# Design review: a nanobody against Acrasis kona ribosomal protein S17

Target, ribosomal protein S17 from Acrasis kona: MTNQRTSLIGRTLNILYKNYRGVVEKRRITIMSTFEGKTEYHPTHQQFIKAHYHERNDTRDFAVDDIIQFEFEEE

Starting nanobody, numbered sequentially rather than by an antibody scheme: QVQLVESGGGLVQPGRSLRLSCAASGYNFDRLFMAWYRQAPGKQRELVASILLGTKTDYADSVKGRFTISRDNGKNTVYLQMNSLKPEDTAVYYCNVNGRPYWGQGTQVTVSS

Predicted complex (target, then binder):
């Protein structure tokens, strides 16, 4: 069995996310990796999810602390 | 093989508390999403509480303020503290890891006078 059968990587989440301007939107993301660090918009050391952002069809970093709600997509 | 073992259920009076535990074993459980679901007779299994990467929690509206999910870092154990229990909380409780379709036998919680 590979890591992906029990791993968080490759799972799709529906999140309610607050961006750096304070705008709250629902987003559909598929998890690619997690990391700790800083970004331009998050200058304190914290946890991030690097994910495919389905609505924009690109890769984005999401700060875990800015996720308001989250749930897995079924299947 | 992934194994999930739930424990801590029981028969309690309304207004009392229980603490559930789930021991998860399997491959690559670091940096996890862990969750509690419940299923009452004749109903679909529903999400009760979840914790993402050990820090970000979410709760069903029916349990907010009464239930608290937590985990033991490094031990792949998730807990559900259930306060102010009500008869409508009666169900078999299951834990889940990373939203994968692996389920244990669950632990029965019965809230009744």
């Amino acid at each position: 069995m590979t890591n992906q059968r029990t791993s968080l990587i490759g799972r799709t989440l529906n999140i309610l996310y607050k961006n750096y301007r304070g705008v709250v939107e629902k987003r559909r993301i598929t998890i690619m990796s997690t990391f700790e660090g800083k970004t331009e918009y998050h200058p304190t050391h914290q946890q991030f999810i690097k994910a495919h952002y389905h609505e924009r069809n690109d890769t984005r970093d999401f700060a875990v602390d800015d996720i308001i709600q989250f749930e897995f997509e079924e299947e | 093989q992934v194994q999930l073992v739930e424990s801590g259920g029981g028969l309690v009076q309304p207004g009392r508390s229980l603490r559930l535990s789930c021991a998860a074993s399997g491959y690559n459980f670091d940096r996890l999403f862990m969750a509690w679901y419940r299923q009452a007779p004749g109903k679909q299994r529903e999400l009760v509480a979840s914790i993402l990467l050990g820090t970000k929690t979410d709760y069903a509206d029916s349990v907010k303020g009464r239930f608290t999910i937590s985990r033991d870092n490094g031990k792949n154990t998730v807990y559900l503290q259930m306060n102010s229990l009500k008869p409508e909380d009666t169900a078999v409780y299951y834990c889940n890891v990373n939203g994968r379709p692996y389920w244990g036998q669950g632990t029965q919680v019965t809230v009744s006078s």

All structures and binding effects described here were predicted by computation, not measured in a laboratory.

## Design 1: positions 34 and 56

The binder received leucine in place of Met34 and arginine in place of Lys56. Met34 had no stable contact, while Lys56, in CDR2, lay against target Val64, Ile67 and Phe70 and hydrogen-bonded to the backbone of Asp65 and Ile67.

With these mutations, predicted binding rose sharply. Arg56 kept the packing and bonded to the backbone of target Val64, Ile67 and Ile68, and binder Leu53 reached target Gln47. Arginine's broad guanidinium group probably suited this run of carbonyls, although Leu34, still without steady contact, may have helped indirectly. This design became the template, the base for further mutations.

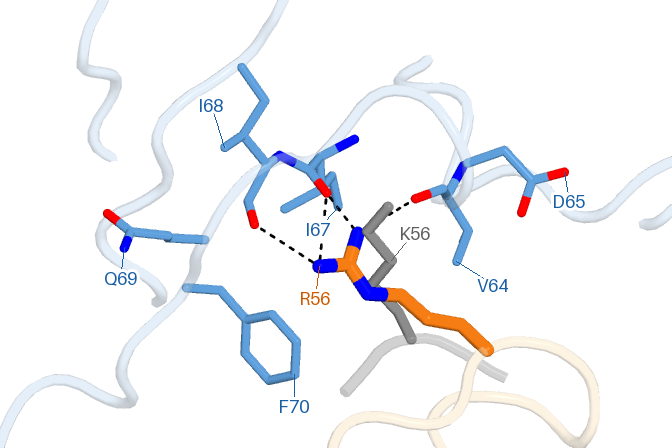
Arginine (orange) in place of Lys56 (gray), with target Val64, Asp65, Ile67, Ile68 and Phe70 in blue. Dashes in these pictures mark polar contacts in a single prediction; only those that persist from model to model count as bonds in the text.

## Design 2: position 99

Arginine was put in place of Gly99, a CDR3 residue whose backbone hydrogen-bonded to target Arg11.

The predicted effect on binding was strongly unfavorable, and the complex could not be modelled reliably. A bulky side chain may not have fitted here, and its positive charge may also have repelled target Arg11. The template was kept.

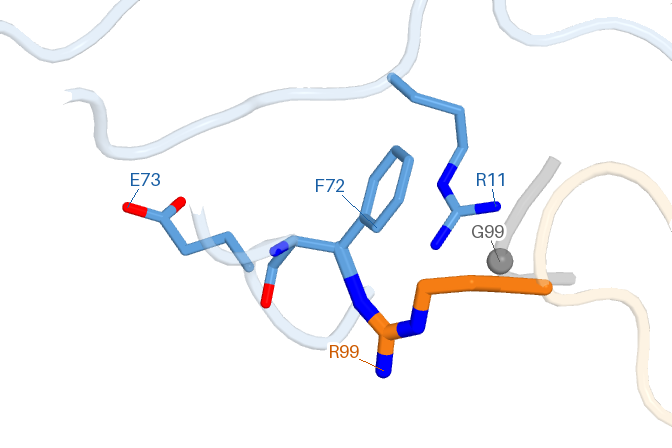
Arginine in place of Gly99, with target Arg11, Phe72 and Glu73.

## Design 3: positions 98 and 101

This design carried aspartate in place of Asn98 and asparagine in place of Pro101. Asn98 hydrogen-bonded to the backbone of target Thr6, touched Ser7 and Leu8, and bonded through its own backbone to Arg11. Pro101 only grazed target Glu75.

Predicted affinity stood below the template's, and the pair was dropped. Asp98 kept the packing but lost the hydrogen bonds, binder Val2 left target Thr6, and Asn101 still grazed Glu75. Aspartate lacks the amide donor of asparagine, which plausibly explained the loss.

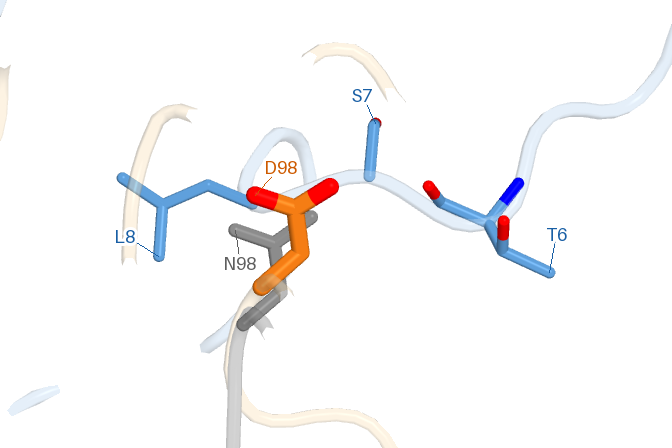
Aspartate in place of Asn98, with target Thr6, Ser7 and Leu8.

## Design 4: positions 53 and 56

The mutations were asparagine in place of Leu53 and alanine in place of Arg56. Leu53 rested on target Thr34 and Gln47, and Arg56 held the backbone of target Val64, Ile67 and Ile68.

With both changes made, predicted binding fell steeply, and no dependable binding geometry emerged. Alanine could not supply arginine's hydrogen bonds, and asparagine offered less nonpolar surface than leucine, so either could have been responsible. Neither was retained.

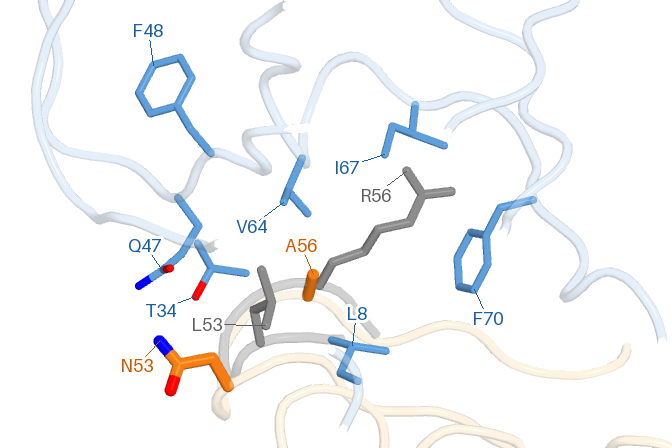
Asparagine in place of Leu53 and alanine in place of Arg56, overlaid on the template's pose, with target Thr34, Gln47, Val64 and Ile67.

## Design 5: positions 100 and 101

Phenylalanine went in place of Arg100, and asparagine in place of Pro101. Arg100 lay along target Arg5, Thr6 and the like-charged Arg11, bonded to the backbone of Arg5 and Ser7, and formed a salt bridge with Glu75. Pro101 brushed that same glutamate.

The computed effect on binding was favorable. Phe100 packed against target Arg5, Thr6, Ser7 and Arg11, while Asn101 had no lasting contact. A neutral ring between arginines may have relieved enough repulsion to outweigh the lost polar bonds, though removing proline could also have altered the loop. Both mutations entered the template.

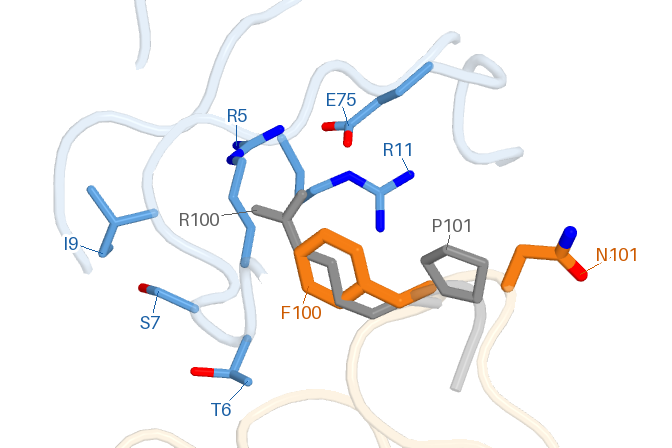
Phenylalanine in place of Arg100 and asparagine in place of Pro101, with target Arg5, Thr6, Ser7, Arg11 and Glu75.

## Design 6: positions 30 and 32

CDR1 received serine in place of both Asp30 and Leu32, which had only skimmed target Ser7 and Leu8, respectively.

Modelled affinity came out below that of the template, which stayed unchanged. Ser30 had no stable contact, Ser32 still skimmed Leu8, and binder Arg56 lost its packing on target Ile67. These small shifts did not show which mutation mattered.

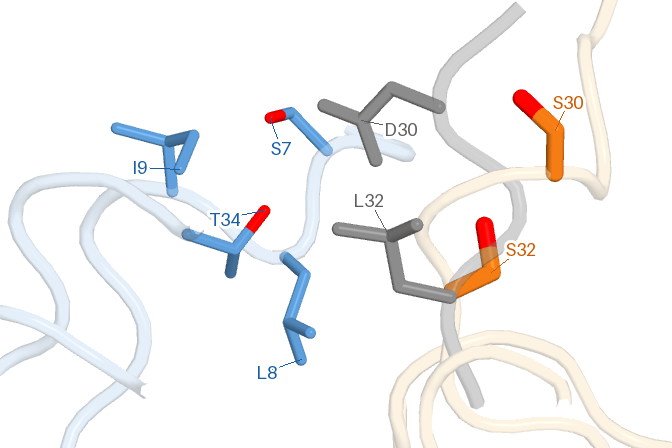
Serines in place of Asp30 and Leu32, with target Ser7, Leu8, Ile9 and Thr34.

## Design 7: positions 53 and 55

This design had histidine in place of Leu53 and alanine in place of Thr55. Leu53 sat against target Thr34, and Thr55 lightly touched target Gln47.

After these mutations, predicted binding went down markedly, and both were discarded. His53 rested on Gln47 instead, and Ala55 made no steady contact. Binder Phe33 gained target Leu8, Leu13 and Ile49, but Arg56 lost its hold on target Val64 and Ile68. The binder seemed to have shifted, trading backbone hydrogen bonds for packing that did not compensate.

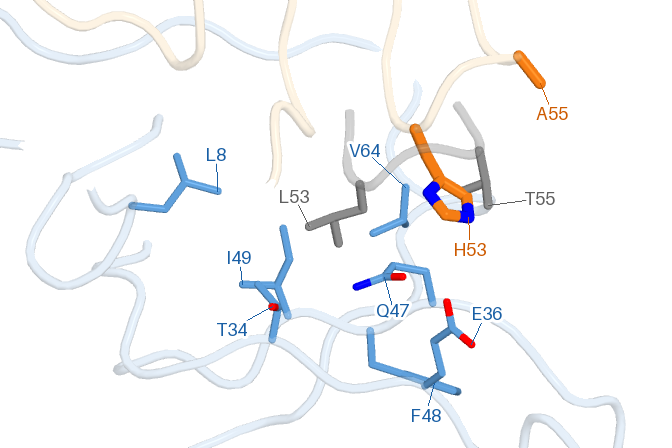
Histidine in place of Leu53 and alanine in place of Thr55, with target Thr34, Gln47, Ile49 and Val64.

## Design 8: positions 98 and 99

Aspartate was introduced in place of both Asn98 and Gly99. Each had bonded through its backbone to target Arg11, and Asn98 also engaged target Leu8 and the Thr6 backbone.

The modelled effect was highly unfavorable for binding. Asp99 formed salt bridges with target Arg5 and Arg11 and touched Phe72, yet the original hydrogen bonds disappeared, and binder Phe100 lost target Ser7 and Arg11. Complementary charge apparently could not make up for a displaced loop. The template was retained.

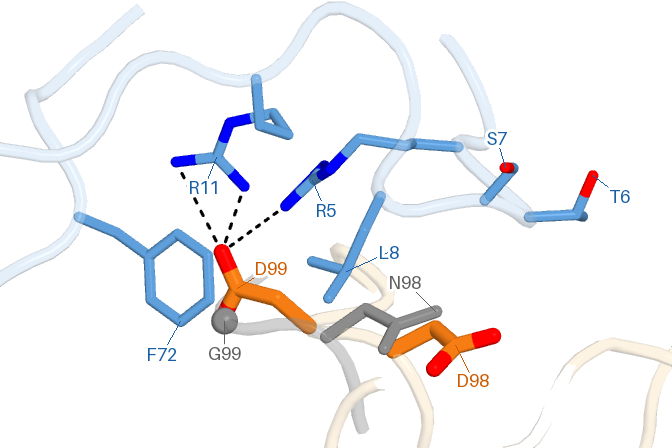
Aspartates in place of Asn98 and Gly99, with target Arg5, Thr6, Leu8, Arg11 and Phe72.

## Design 9: positions 30 and 98

The binder took glycine in place of Asp30 and isoleucine in place of Asn98. Asp30 grazed target Ser7, while Asn98 touched target Leu8 and hydrogen-bonded to Thr6 and Arg11.

Expected affinity stood far below the template's, and the binder could not be placed with confidence. Isoleucine's side chain cannot hydrogen-bond, and glycine may have loosened CDR1, but their contributions were not separated. Neither was kept.

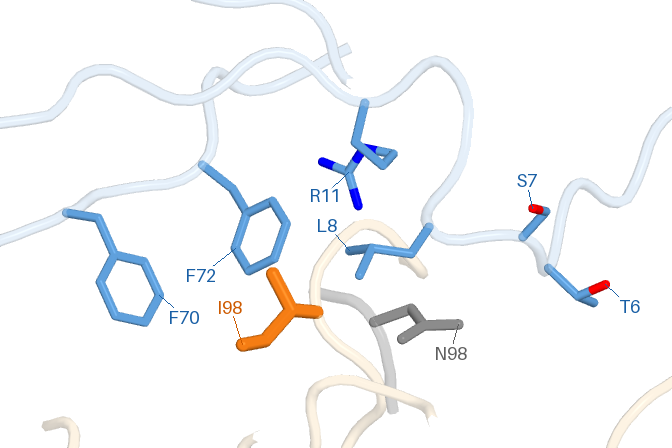
Isoleucine in place of Asn98, overlaid on the template's pose, with target Thr6, Ser7, Leu8 and Arg11.

## Design 10: positions 56 and 58

Tryptophan went in place of Arg56, and asparagine in place of Asp58. Arg56 bonded to the backbone of target Val64, Ile67 and Ile68, whereas Asp58 hardly reached target Phe70.

With this pair, predicted binding declined, and the template stood. Trp56 packed against Val64 and Phe70 but bonded only to Ile67, and Asn58 had no stable contact. The indole probably could not bridge carbonyls as arginine had.

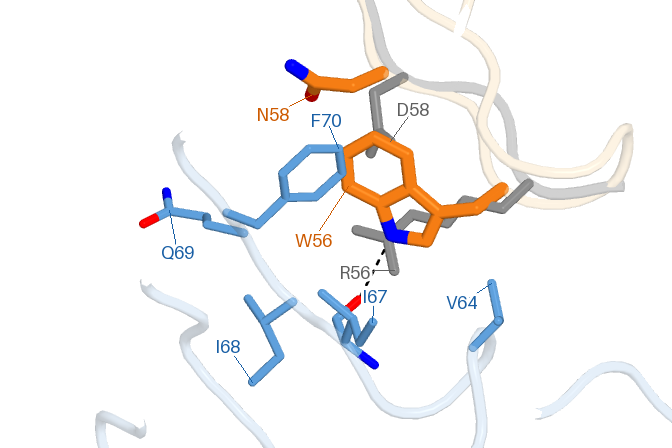
Tryptophan in place of Arg56 and asparagine in place of Asp58, with target Val64, Ile67, Ile68 and Phe70.

## Design 11: positions 28 and 98

This design combined threonine in place of Asn28 with aspartate in place of Asn98. Asn28 had no regular partner, while Asn98 engaged target Thr6, Leu8 and Arg11.

The predicted effect was very unfavorable, with no trustworthy model of the complex, and the pair was set aside. The result again suggested a need for the amide at position 98, although Asp98 was never tested alone.

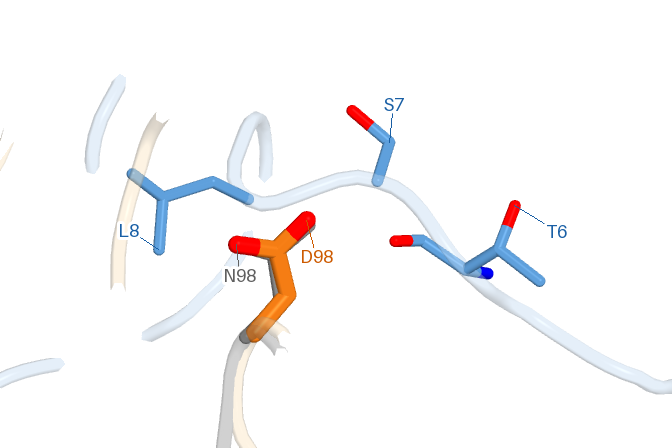
Aspartate in place of Asn98, overlaid on the template's pose, with target Thr6, Ser7 and Leu8.

## Design 12: positions 52 and 53

CDR2 received lysine in place of Leu52 and tyrosine in place of Leu53. The leucines had rested on target Phe70 and Thr34, respectively.

Computed affinity lay far beneath the template's, and no reliable pose was found. A charge beside target Phe70, a larger ring beside Thr34, or both may have spoiled the fit. The leucines stayed.

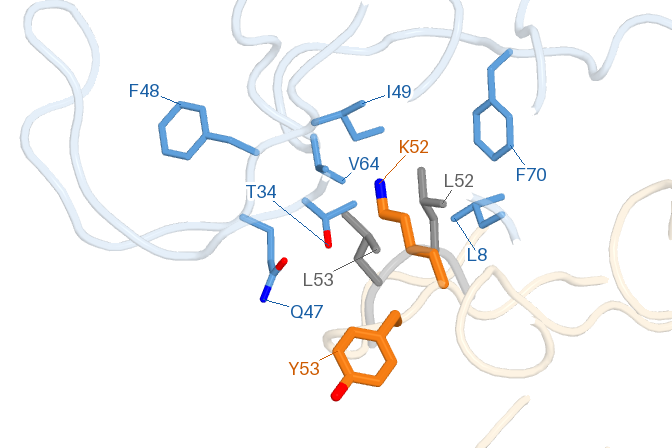
Lysine in place of Leu52 and tyrosine in place of Leu53, overlaid on the template's pose, with target Thr34, Gln47, Ile49 and Phe70.

## Design 13: positions 27 and 30

The mutations were glutamine in place of Tyr27 and tyrosine in place of Asp30. Tyr27 leaned on target Thr6, and Asp30 brushed target Ser7.

Once these were made, predicted binding dropped sharply. Neither new residue held a contact, and binder Val2, Phe100 and Tyr102 lost interactions with target Gln4, Ser7 and Arg5, respectively. The original CDR1 residues may have helped seat the target's N-terminal segment, and both remained in the template.

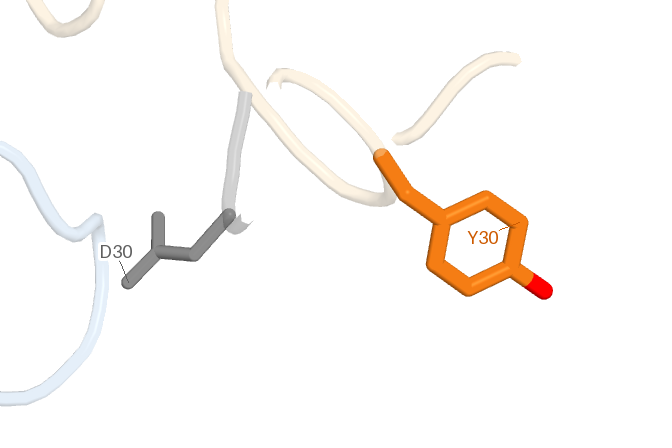
Tyrosine in place of Asp30, with the template overlaid on the new pose and no target residue near enough to draw.

## Design 14: position 32

Serine was put in place of Leu32, which made only glancing contact with target Leu8.

The predicted effect on binding was favorable, and Ser32 joined the template. Its contact with Leu8 was just as marginal, so the contacts did not explain the gain. Design 6 differed from this one only by serine in place of Asp30, which implicated that mutation in the earlier loss.

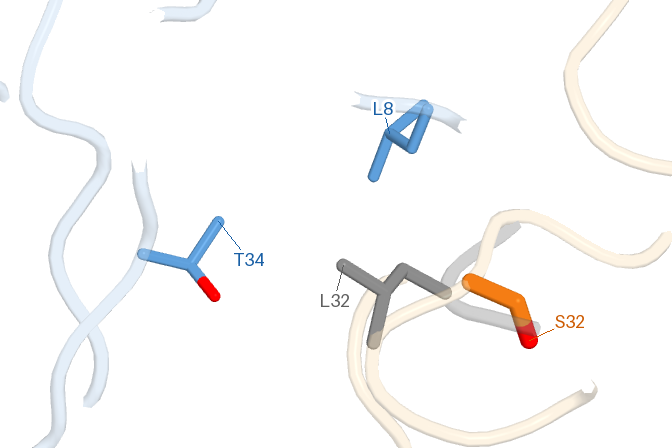
Serine in place of Leu32, with target Leu8 and Thr34.

## Design 15: position 99

Alanine went in place of Gly99, whose backbone bonded to target Arg11.

Predicted affinity stood far below the template's. Ala99 kept that bond and touched target Phe72, and binder Leu53 gained target Ile49. However, Asn98 lost its bond to target Thr6, and Phe100 came away from Thr6 and Ser7. As with arginine and aspartate, a side chain here probably disturbed the seating of CDR3, through crowding or altered backbone preferences. Glycine was kept.

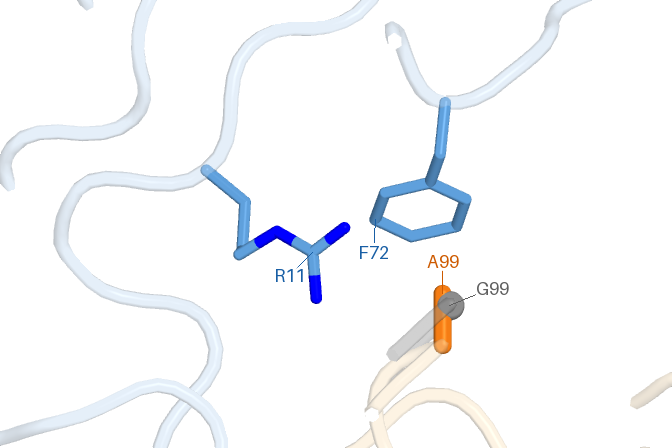
Alanine in place of Gly99, with target Arg11 and Phe72.

## Design 16: position 100

This design had methionine in place of Phe100, whose ring covered target Arg5, Thr6, Ser7 and Arg11.

With this mutation, modelled binding went down. Met100 touched only Arg5, and binder Tyr102 lost its contacts with target Gln4 and Arg5. A flexible nonpolar chain appeared to be a poorer match than a broad, flat ring, and phenylalanine stayed.

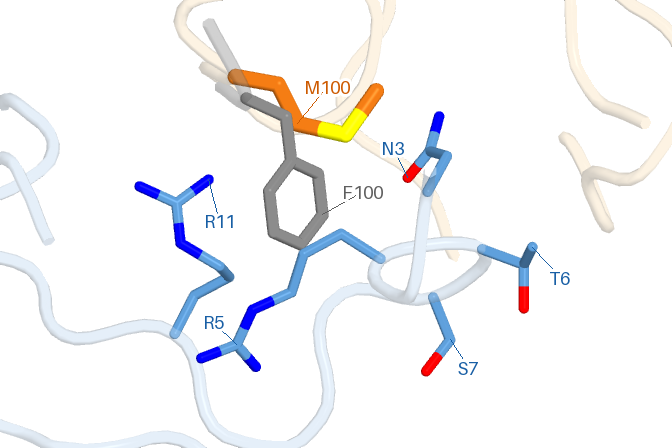
Methionine in place of Phe100, with target Arg5, Thr6, Ser7 and Arg11.

## Design 17: positions 55 and 102

The binder received histidine in place of Thr55 and glycine in place of Tyr102. Thr55 lay against target Gln47, while Tyr102 rested on target Gln4 and bonded to the Arg5 backbone.

The computed effect was strongly unfavorable, and neither mutation was kept. His55 hydrogen-bonded to target Asp65, but Gly102 had no stable contact. Binder Asn98 switched its bond from target Thr6 to Arg5, Phe100 lost Thr6, and binder Arg31 lost target Gln47. Removing the tyrosine plausibly let CDR3 slip, though histidine may have contributed.

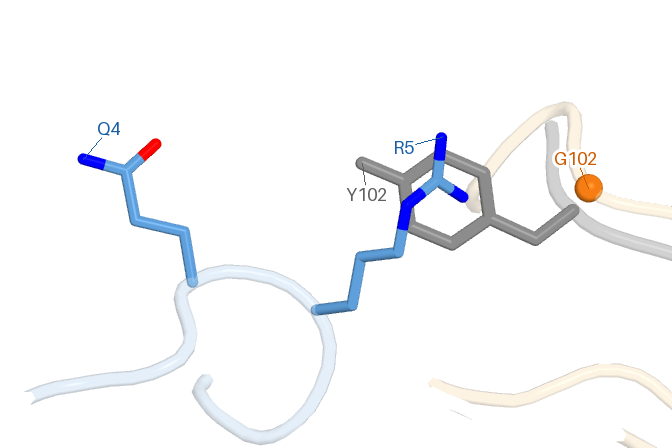
Glycine in place of Tyr102, with target Gln4 and Arg5.

## Design 18: positions 27 and 33

Tryptophan went in place of Tyr27, and glutamine in place of Phe33. Tyr27 touched target Thr6, and Phe33 nestled against target Phe70 and Phe72.

Expected affinity fell far short of the template's, and the pair was dropped. Both new residues kept the same partners, and binder Leu53 gained target Leu8 and Ile49. However, binder Arg31 lost its bonds to target Thr34 and Gln47, and Val2 its packing on target Gln4. Polar glutamine was probably a poor partner for the aromatic patch, but tryptophan's bulk could also have mattered.

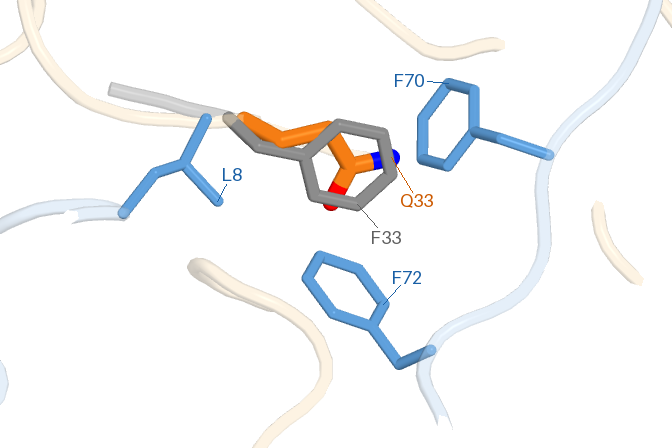
Glutamine in place of Phe33, with target Leu8, Phe70 and Phe72.

## Design 19: positions 31 and 58

Tyrosine was introduced in place of both Arg31 and Asp58. Arg31 hydrogen-bonded to target Thr34 and Gln47, and Asp58 skimmed target Phe70.

With these mutations, predicted binding decreased greatly. Tyr31 lay against Thr34 without the hydrogen bonds. Tyr58 bonded to the backbone of target Ile67 and binder Leu52 reached target Val64, but Arg56 lost its bonds to Val64 and Ile68. The loss of either arginine's bonds could have explained the result. The template was unchanged.

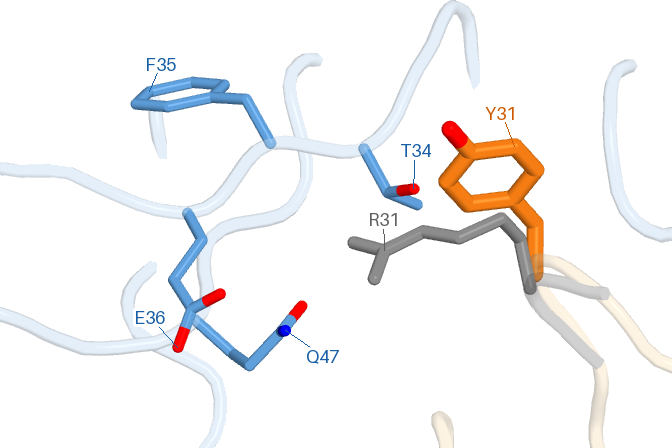
Tyrosine in place of Arg31, with target Thr34, Phe35, Glu36 and Gln47.

## The best design and what the target favors

Design 14 was the best overall, with a confidently modelled interface and predicted binding far above that of the starting nanobody. It carried serine in place of Leu32, leucine in place of Met34, arginine in place of Lys56, phenylalanine in place of Arg100 and asparagine in place of Pro101.

Its sequence: QVQLVESGGGLVQPGRSLRLSCAASGYNFDRSFLAWYRQAPGKQRELVASILLGTRTDYADSVKGRFTISRDNGKNTVYLQMNSLKPEDTAVYYCNVNGFNYWGQGTQVTVSS

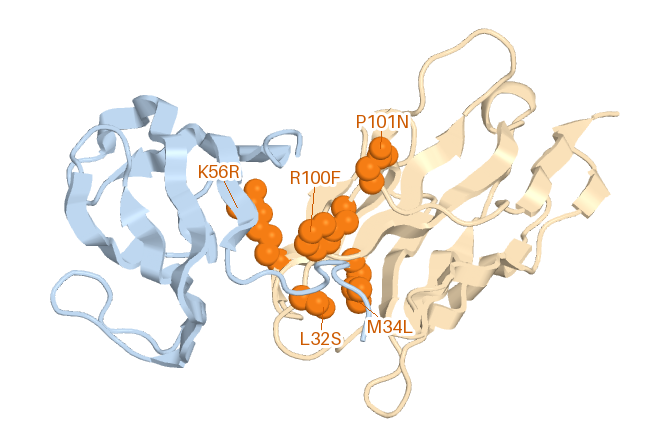
The final complex, with the target in pale blue, the binder in pale orange and the side chains that differ from the start as orange spheres.

Along the target's N-terminal segment, from Gln4 to Arg11, the predictions favored a CDR3 with an amide at 98, glycine at 99 and aromatic rings at 100 and 102, supported by binder Tyr27. The evidence was most direct for Gly99 and Phe100, which were each mutated alone.

Elsewhere they favored arginine at binder position 56, donating hydrogen bonds to the backbone of target Val64, Ile67 and Ile68, and at 31, reaching target Thr34 and Gln47. Nonpolar binder residues Phe33, Leu52 and Leu53 suited the surface formed by target Phe70, Phe72 and Thr34. These preferences came from paired mutations and were less certain. At the binder's rim, serine at 32 and aspartate at 30 were preferred despite minimal contact.

The predictions argued against a side chain at 99, positive charge at 100, polar replacements for the nonpolar contacts, and any new packing or salt bridge gained at the expense of the existing backbone hydrogen bonds.